# Designing a minibinder against a DUF5666 domain-containing protein

The target is a DUF5666 domain-containing protein from Nitrospirota.

Target sequence: MVSRLLLLTCFLISTTASAQDGGRHVLGTVTAIDEKHIEVRTPKGAAVSVKLTKQARFKDKDNPRSTEPPAVGDRVIIEATKENKILIAREVHYSSAAKKALLAAP

Starting binder sequence: NKLRKRMKRYAKRRKKKFVKIFKKSPKAMAVINELFTELIEAVEKGEVLYIMLIMMEFEDFLEAAKEGGLITKSDRKSFKAFLKRFRRLFRRLQ

Here is the predicted structure of the unmutated complex.
């Protein structure tokens, strides 16, 4: 438990230091998703809301040809831009919980 | 970059050992093999955020393997030692 928090804390500091013209990365676990927003809980426990537009691309690393969005519980990396204090997703990379389910369902 | 090459070699060596640990559990073996493949690729490309994501997935895999009785205490400890050392190398990369 503790070692995971330490890794994730260092990760967050690193990502904010590299911000460009509104470029940002959000790493965490999906807590809610609909057509307009994806909400992510970061490793530190912060809730971050990212706007989804029609331009957002979804990339499932377990099924690269899929365009399906992630589900609640999936771990994600969101590449976002910040416009008018709003984070807007450009690309959402995720790994579905299916790998964990496969190990649990022998 | 010398550090990324070292991390890649280390990951490749550990892949050989840990995949064999799960040879009697084909689903687990497939998952761990893919995780290592993805980690090695992320290191080669210098994709820092993806390396972090995959390390979190390794932790989740270890927990699932423990809960499923797929890994001995000794092998789990060895696996955790790999992750700890890899994280130290990764921090130097940043």
């Amino acid at each position: 438990m503790v070692s995971r928090l330490l890794l994730l804390t260092c990760f967050l500091i690193s990502t904010t230091a590299s911000a460009q013209d509104g470029g940002r990365h959000v790493l965490g676990t999906v807590t809610a998703i609909d057509e307009k927003h994806i909400e992510v809980r970061t490793p530190k426990g912060a809730a971050v809301s990212v706007k989804l537009t029609k331009q957002a691309r979804f990339k499932d690393k377990d099924n690269p040809r899929s365009t399906e969005p992630p589900a609640v519980g999936d771990r994600v990396i969101i590449e976002a831009t910040k416009e008018n204090k709003i984070l807007i997703a450009r690309e959402v990379h995720y790994s579905s919980a299916a790998k964990k389910a496969l190990l649990a369902a022998p | 970059n010398k550090l990324r090459k070292r991390m890649k070699r280390y990951a490749k060596r550990r892949k050989k050992k840990f995949v064999k640990i799960f040879k009697k559990s084909p689903k687990a073996m497939a998952v761990i093999n893919e995780l290592f493949t993805e980690l090695i690729e992320a290191v080669e490309k210098g994709e820092v955020l993806y390396i972090m994501l995959i390390m979190m997935e390794f932790e989740d895999f270890l927990e699932a393997a423990k809960e499923g009785g797929l890994i001995t205490k000794s092998d789990r400890k060895s696996f955790k030692a790999f992750l700890k050392r890899f994280r130290r190398l990764f921090r130097r990369l940043q």

All structures and binding effects described here come from computed models of the complex, not from measurements.

## E34Y and M56D

With E34Y in binder helix 2 and M56D in helix 3, computed binding goes down. Neither this variant nor the starting design, our first baseline, docks convincingly, so contacts cannot explain the difference.

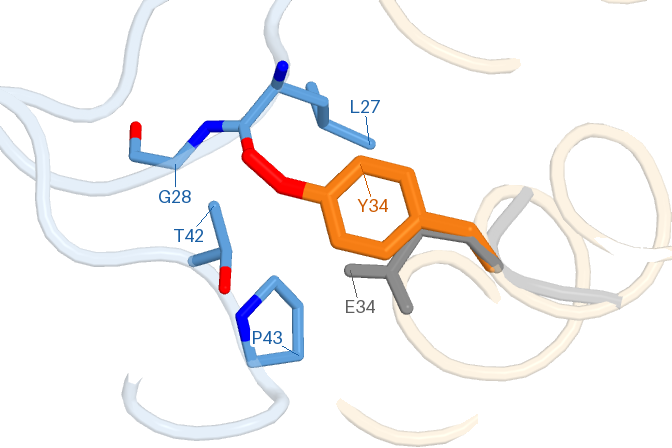
E34Y near target L27, G28, T42 and P43, with the old binder overlaid on the new pose (old side chain gray, new orange, target residues blue). In every panel, a dashed line is a polar contact in that particular model; the discussion ignores those that don't recur across predictions.

## M56V and E57R

M56V and E57R give a poorer predicted binder. They shorten a hydrophobic side chain and reverse the neighboring charge in helix 3, and the binder's placement remains uncertain.

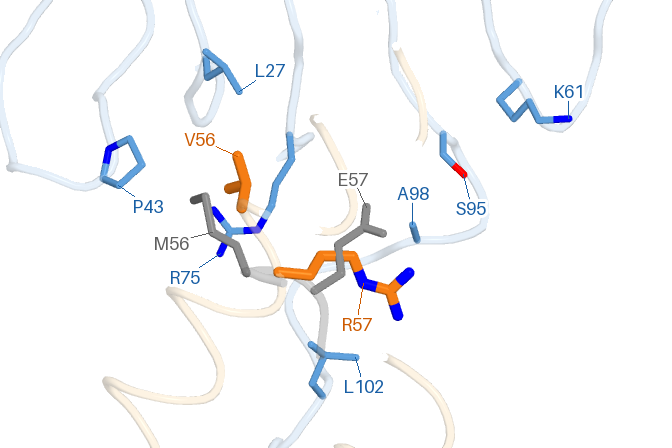
M56V and E57R with target residues including K61, R75 and S95.

## A28L and M52W

The variant carrying A28L and M52W comes out behind in the prediction. Extra hydrophobic bulk on helices 2 and 3 yields no reliable complex to interpret.

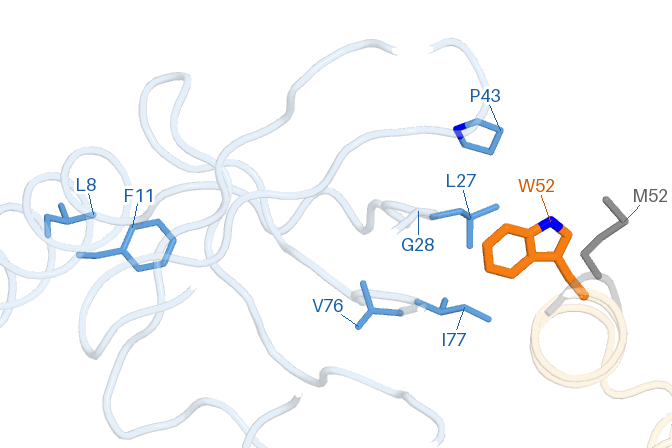
M52W with target residues including L8, F11, V76 and I77.

## E38Y, L49F and E57Q

Combining E38Y, L49F and E57Q lowers computed binding. Helices 2 and 3 each lose a negative charge and gain an aromatic ring, but the docking stays unresolved.

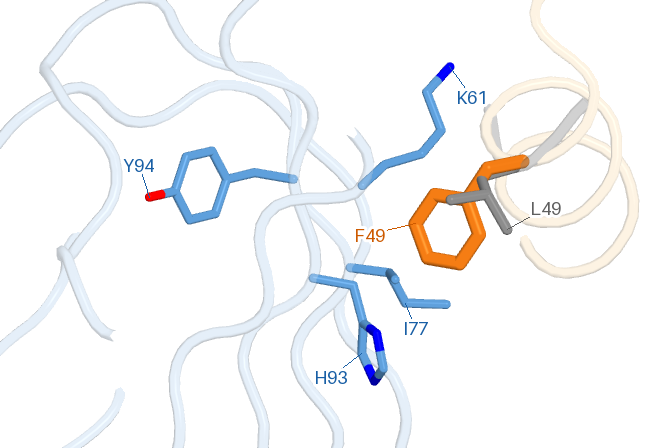
L49F near target K61, I77, H93 and Y94, with the old binder overlaid on the new pose.

## A64N and L70F

With A64N and L70F, the design is predicted to bind worse. A polar amide in helix 3 and a ring in the following loop leave it without a dependable orientation.

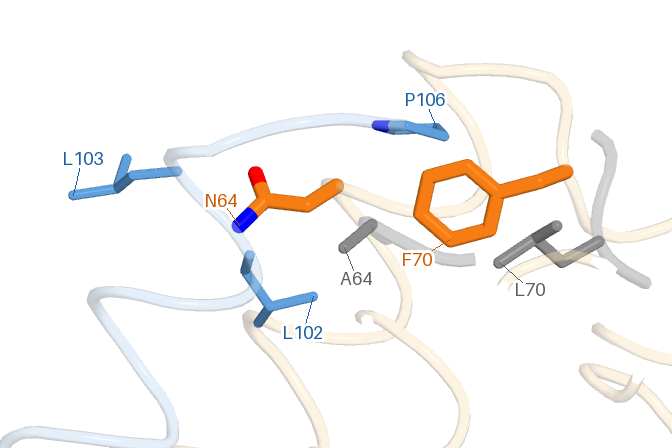
A64N and L70F with target L102, L103 and P106.

## A28L and D60R

A28L paired with D60R, a charge reversal in helix 3, also falls behind in the prediction. No trustworthy interface shows why, and the starting design remains the baseline.

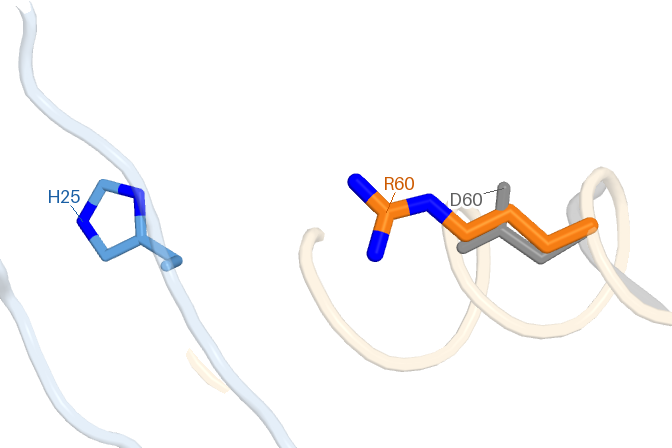
D60R and target H25, with the old binder overlaid on the new pose.

## L49Y, G68K and K80E

With L49Y, G68K and K80E, computed binding goes up, and this variant becomes the baseline.

A defined interface now appears. In helix 3, Y49 lies against target H25, I77 and H93 and hydrogen-bonds to H25. Tyrosine plausibly suits these strand residues by offering both a flat ring and a hydroxyl. K68 rests on target L103 and A104 and hydrogen-bonds to the L103 backbone; replacing glycine may also steady the binder's helix. E80, in helix 4, makes no lasting contact. The gain cannot be assigned to one mutation.

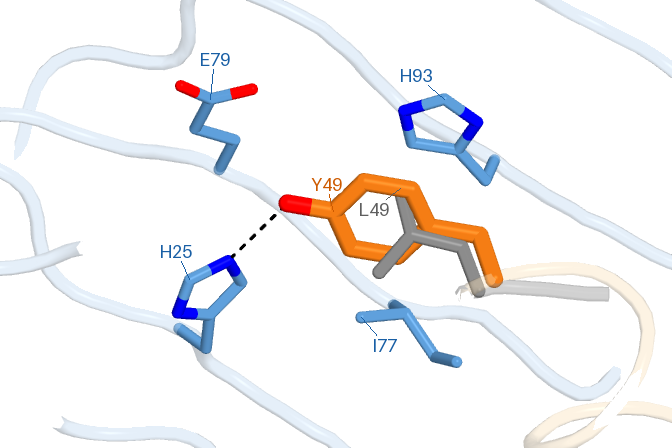
L49Y with target H25, I77, E79 and H93, the old binder overlaid on the new pose.

## E38I and R87K

E38I with R87K makes a much poorer predicted binder. In the baseline, E38 forms salt bridges with target K61 and K99, despite the like charge of target D62 nearby, while R87 in helix 4 leans on target L7 and F11. The variant no longer docks reliably. Isoleucine cannot pair with the lysines, which is a likely contributor.

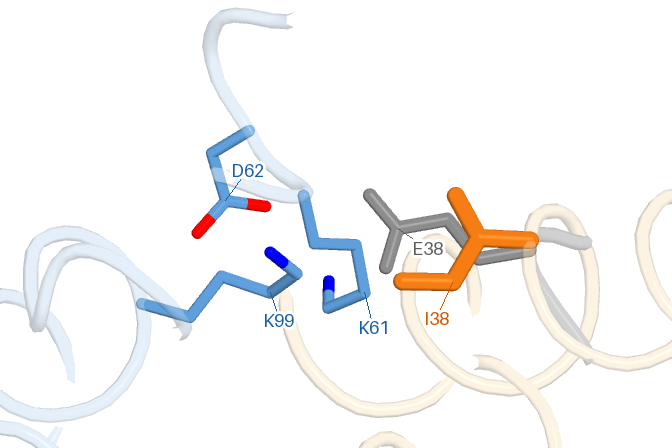
E38I by target K61, D62 and K99, with the variant overlaid on the earlier pose.

## E38D, E80L and R87K

The variant with E38D, E80L and R87K is predicted to bind worse. D38 keeps the salt bridge to target K61 but loses K99, suggesting that glutamate's extra length matters as well as its charge. K87 gives up the arginine's packing, position 80 stays out of contact, and binder D60 loses its bridge to target K100.

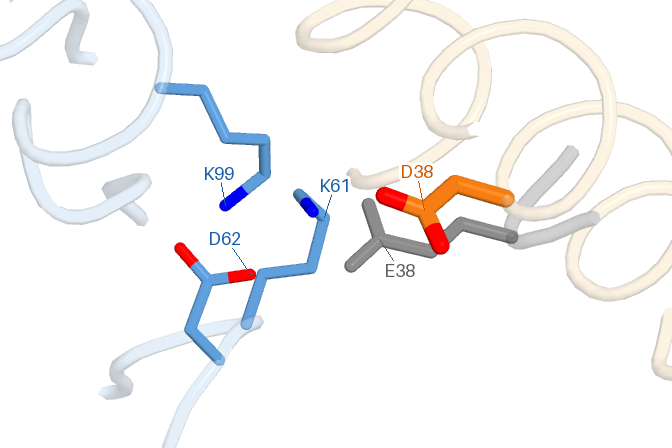
E38D with target K61, D62 and K99.

## I54Q and Q94Y

Computed binding drops with I54Q and Q94Y. Binder I54 packs against target K61, which glutamine only grazes; a lysine's hydrocarbon stem may prefer a nonpolar neighbor. Binder L53 and E57 also lose their contacts with K61. At the binder's C-terminus, Y94 loses the glutamine's faint contact with target S14 and T15.

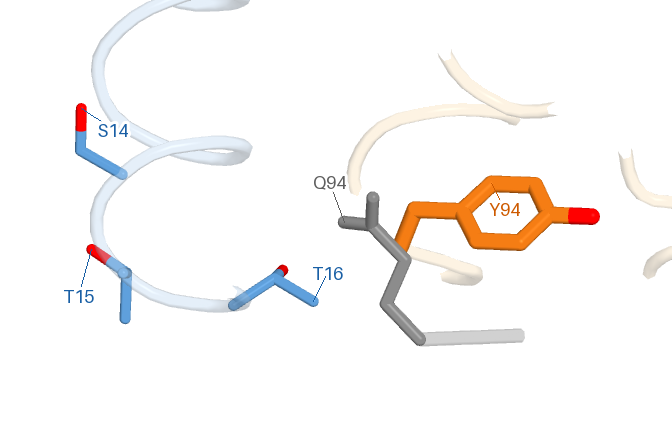
Q94Y with target S14, T15 and T16.

## V31I and R87A

V31I and R87A together come out ahead in the prediction and are carried into the baseline.

In helix 2, V31 reaches only target L102, whereas I31 meets K99, L102 and L103. One extra carbon seems to fill this largely nonpolar helical surface better. A87 trades the arginine's packing for a light touch on target L8 and L12. The whole binder also shifts, bringing its E59 against target L5 and its L70 against L103, so the benefit need not be local.

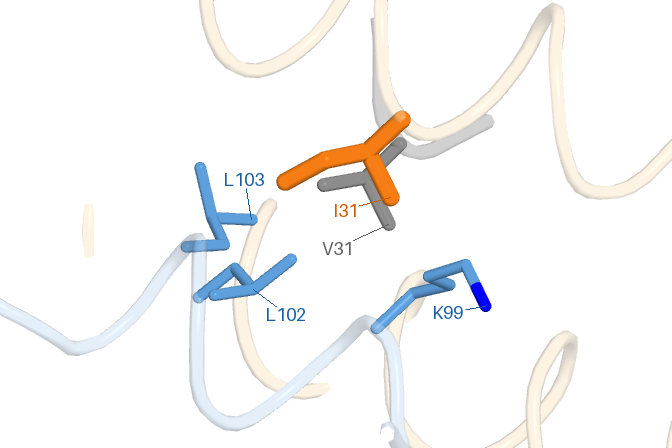
V31I with target K99, L102 and L103.

## E57N, E59R and D60Q

With E57N, E59R and D60Q, computed binding falls steeply. In the baseline, E57 forms a salt bridge with target K61, D60 forms one with R75, and E59 contacts L5 and L6. The variant has no well-defined placement, probably because helix 3 loses three negative charges and gains a positive one beside a basic surface.

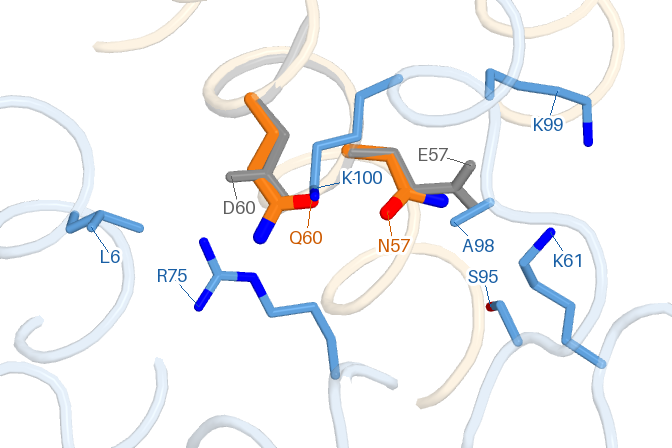
E57N and D60Q near target K61, R75, K99 and K100, with the variant overlaid on the earlier pose.

## E34D, I54E and D60W

E34D, I54E and D60W give a far poorer predicted binder. D34 loses the glutamate's packing on target K99, and E54 hardly meets K61 despite their opposite charges. W60 lies against target R75 but cannot keep the salt bridge. Binder I31, L35 and E38 also lose contacts with K99, a loss that a new bridge from binder E57 to R75 apparently cannot offset.

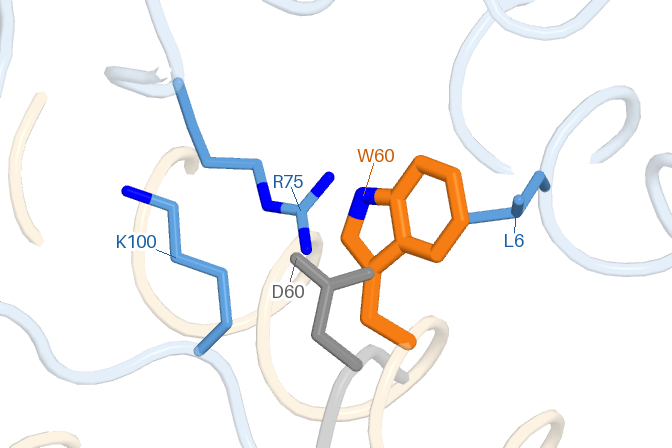
D60W with target L6, R75 and K100.

## K27V and E57V

The K27V and E57V variant is predicted to bind much worse. In helix 2, V27 touches target A105 but cannot make the lysine's hydrogen bond to the P106 backbone. V57 forfeits both the salt bridge to target K61 and a hydrogen bond to the K99 backbone. The binder shifts, and its I31 slips off K99 and L103. Both sites appear to favor long polar side chains.

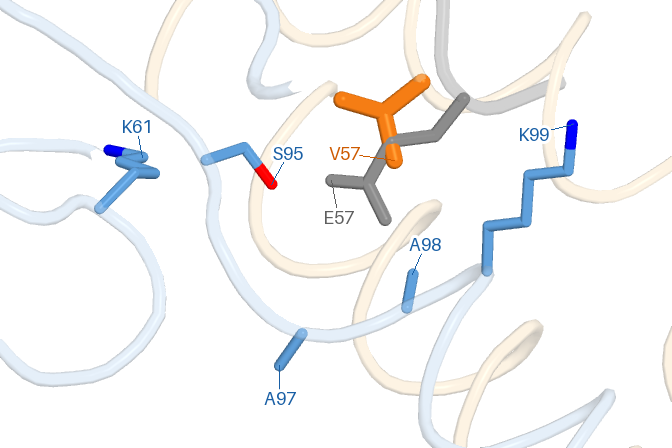
E57V with target K61, S95, A98 and K99.

## K27R and A64I

With K27R and A64I, computed binding rises sharply, setting a new baseline.

Where K27 hydrogen-bonds only to the backbone of target P106, R27 bonds to those of L102, A105 and P106 and packs on L102. Arginine's several donors suit the carbonyls exposed where a helix ends. In helix 3, I64 extends the alanine's contact with target L103 to K100 and A104, probably burying more nonpolar surface. Binder L53 also gains packing on target R75, V76 and S95.

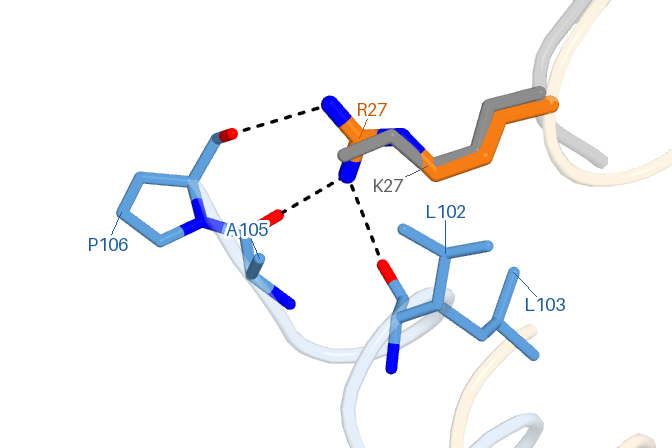
K27R with target L102, L103, A105 and P106.

## R27K and R91K

R27K with R91K is predicted to bind worse. K27 keeps the backbone bonds to target L102 and A105 but loses P106. In helix 4, R91 rests on target F11 and T15, whereas K91 merely brushes S14. Binder Y49 also loses a hydrogen bond to target E79, so several losses may contribute.

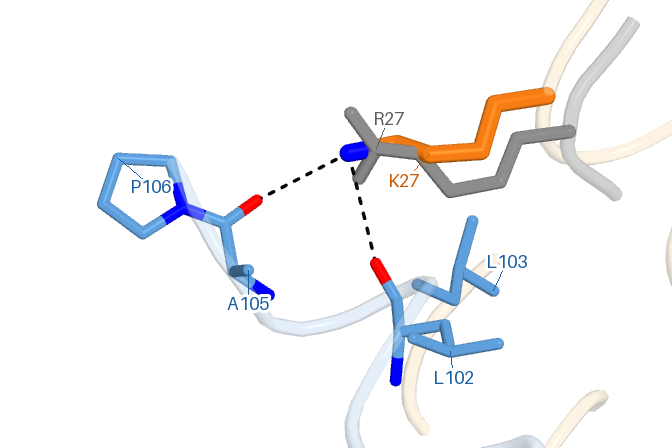
R27K with target L102, L103, A105 and P106.

## R27K, Y50D and E80K

With R27K, Y50D and E80K, computed binding is about unchanged, and the baseline stays. K27 retains only the backbone bond to target L102. D50 packs on target K61 as the tyrosine does, and K80 loses a marginal contact with L5. Unless the other mutations compensate, arginine's extra bonds are dispensable, which cautions against crediting K27R alone for the earlier jump.

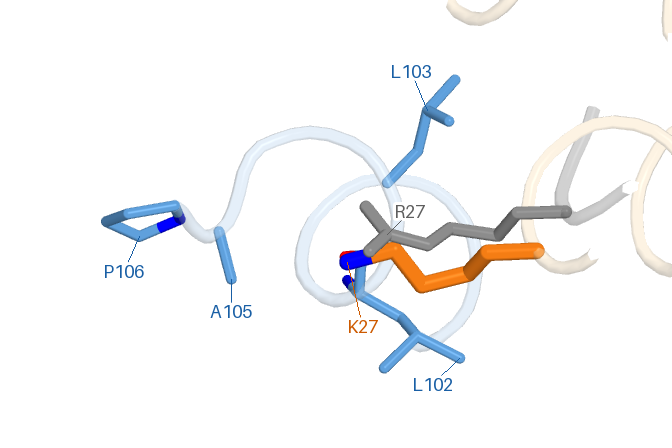
R27K with target L102, L103, A105 and P106.

## Y50N and R76E

Y50N and R76E make a better predicted binder, which becomes the baseline. Position 50, in helix 3, packs on target K61 before and after, and position 76, in helix 4, has no stable contact either way. The contacts do not explain the gain, though a less positive binder may suit this basic surface.

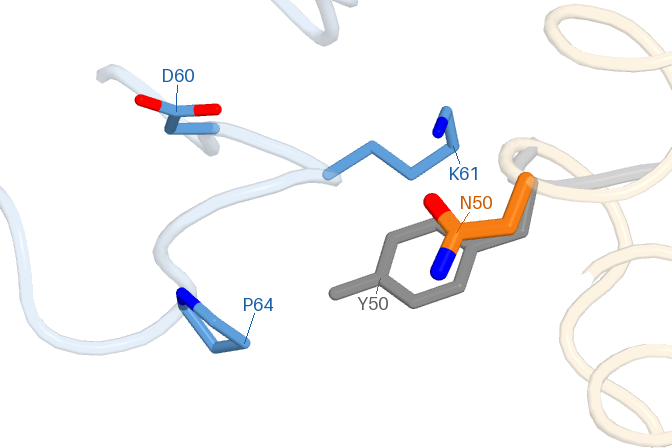
Y50N with target D60, K61 and P64.

## L35P, E38R and A87P

L35P, E38R and A87P come out far behind in the prediction. In the baseline, L35 packs on target K99, E38 bridges K61 and K99, and A87 grazes L12. The variant loses any reliable docking. Prolines probably disrupt binder helices 2 and 4, while arginine would repel the lysines that glutamate attracts.

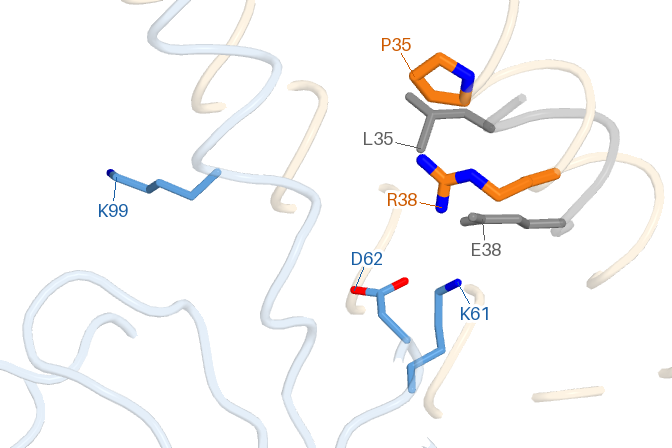
L35P and E38R with target K61, D62 and K99.

## The resulting design

The best design carries K27R, V31I, L49Y, Y50N, A64I, G68K, R76E, K80E and R87A. It is predicted to bind far better than the start, with a confidently modelled interface.

Final binder sequence: NKLRKRMKRYAKRRKKKFVKIFKKSPRAMAIINELFTELIEAVEKGEVYNIMLIMMEFEDFLEIAKEKGLITKSDEKSFEAFLKRFARLFRRLQ

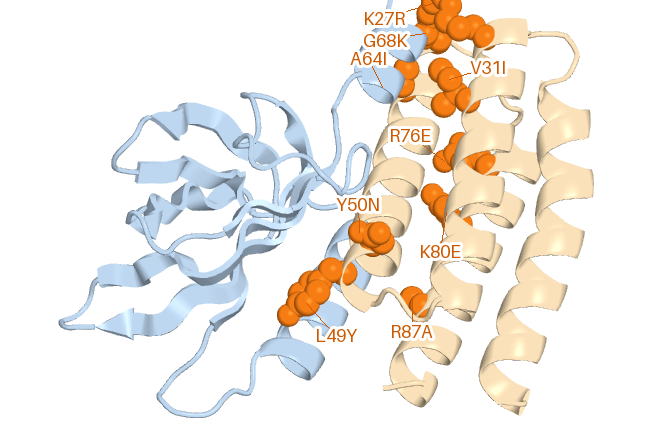
The final complex, with the target pale blue, the binder pale orange and side chains that differ from the start as orange spheres.

## What this target wants from a binder

The predictions favor acidic side chains facing the target's basic residues: binder E38 and E57 pair with target K61 and K99, and binder D60 with R75 and K100. Glutamate appears to offer useful reach at position 38.

They also favor nonpolar packing around those charges. Binder I31, F61 and I64 cover target L103 and its neighbors, while L35 and I54 lie against target K99 and K61. On the target's strands, binder M52, L53 and M56 converge on I77, and Y49 adds a ring and a hydrogen bond to H25. Binder M55, L83, F90 and R91 rest on the N-terminal helix around target L5, F11 and L12.

Long hydrogen-bond donors at binder positions 27 and 68 suit the backbone near the target's C-terminus, while position 80 appears tolerant. Although no mutation is tested alone, the predictions argue against removing or reversing the charges at binder positions 38, 57 and 60, making position 54 polar, or placing proline within the binder's helices.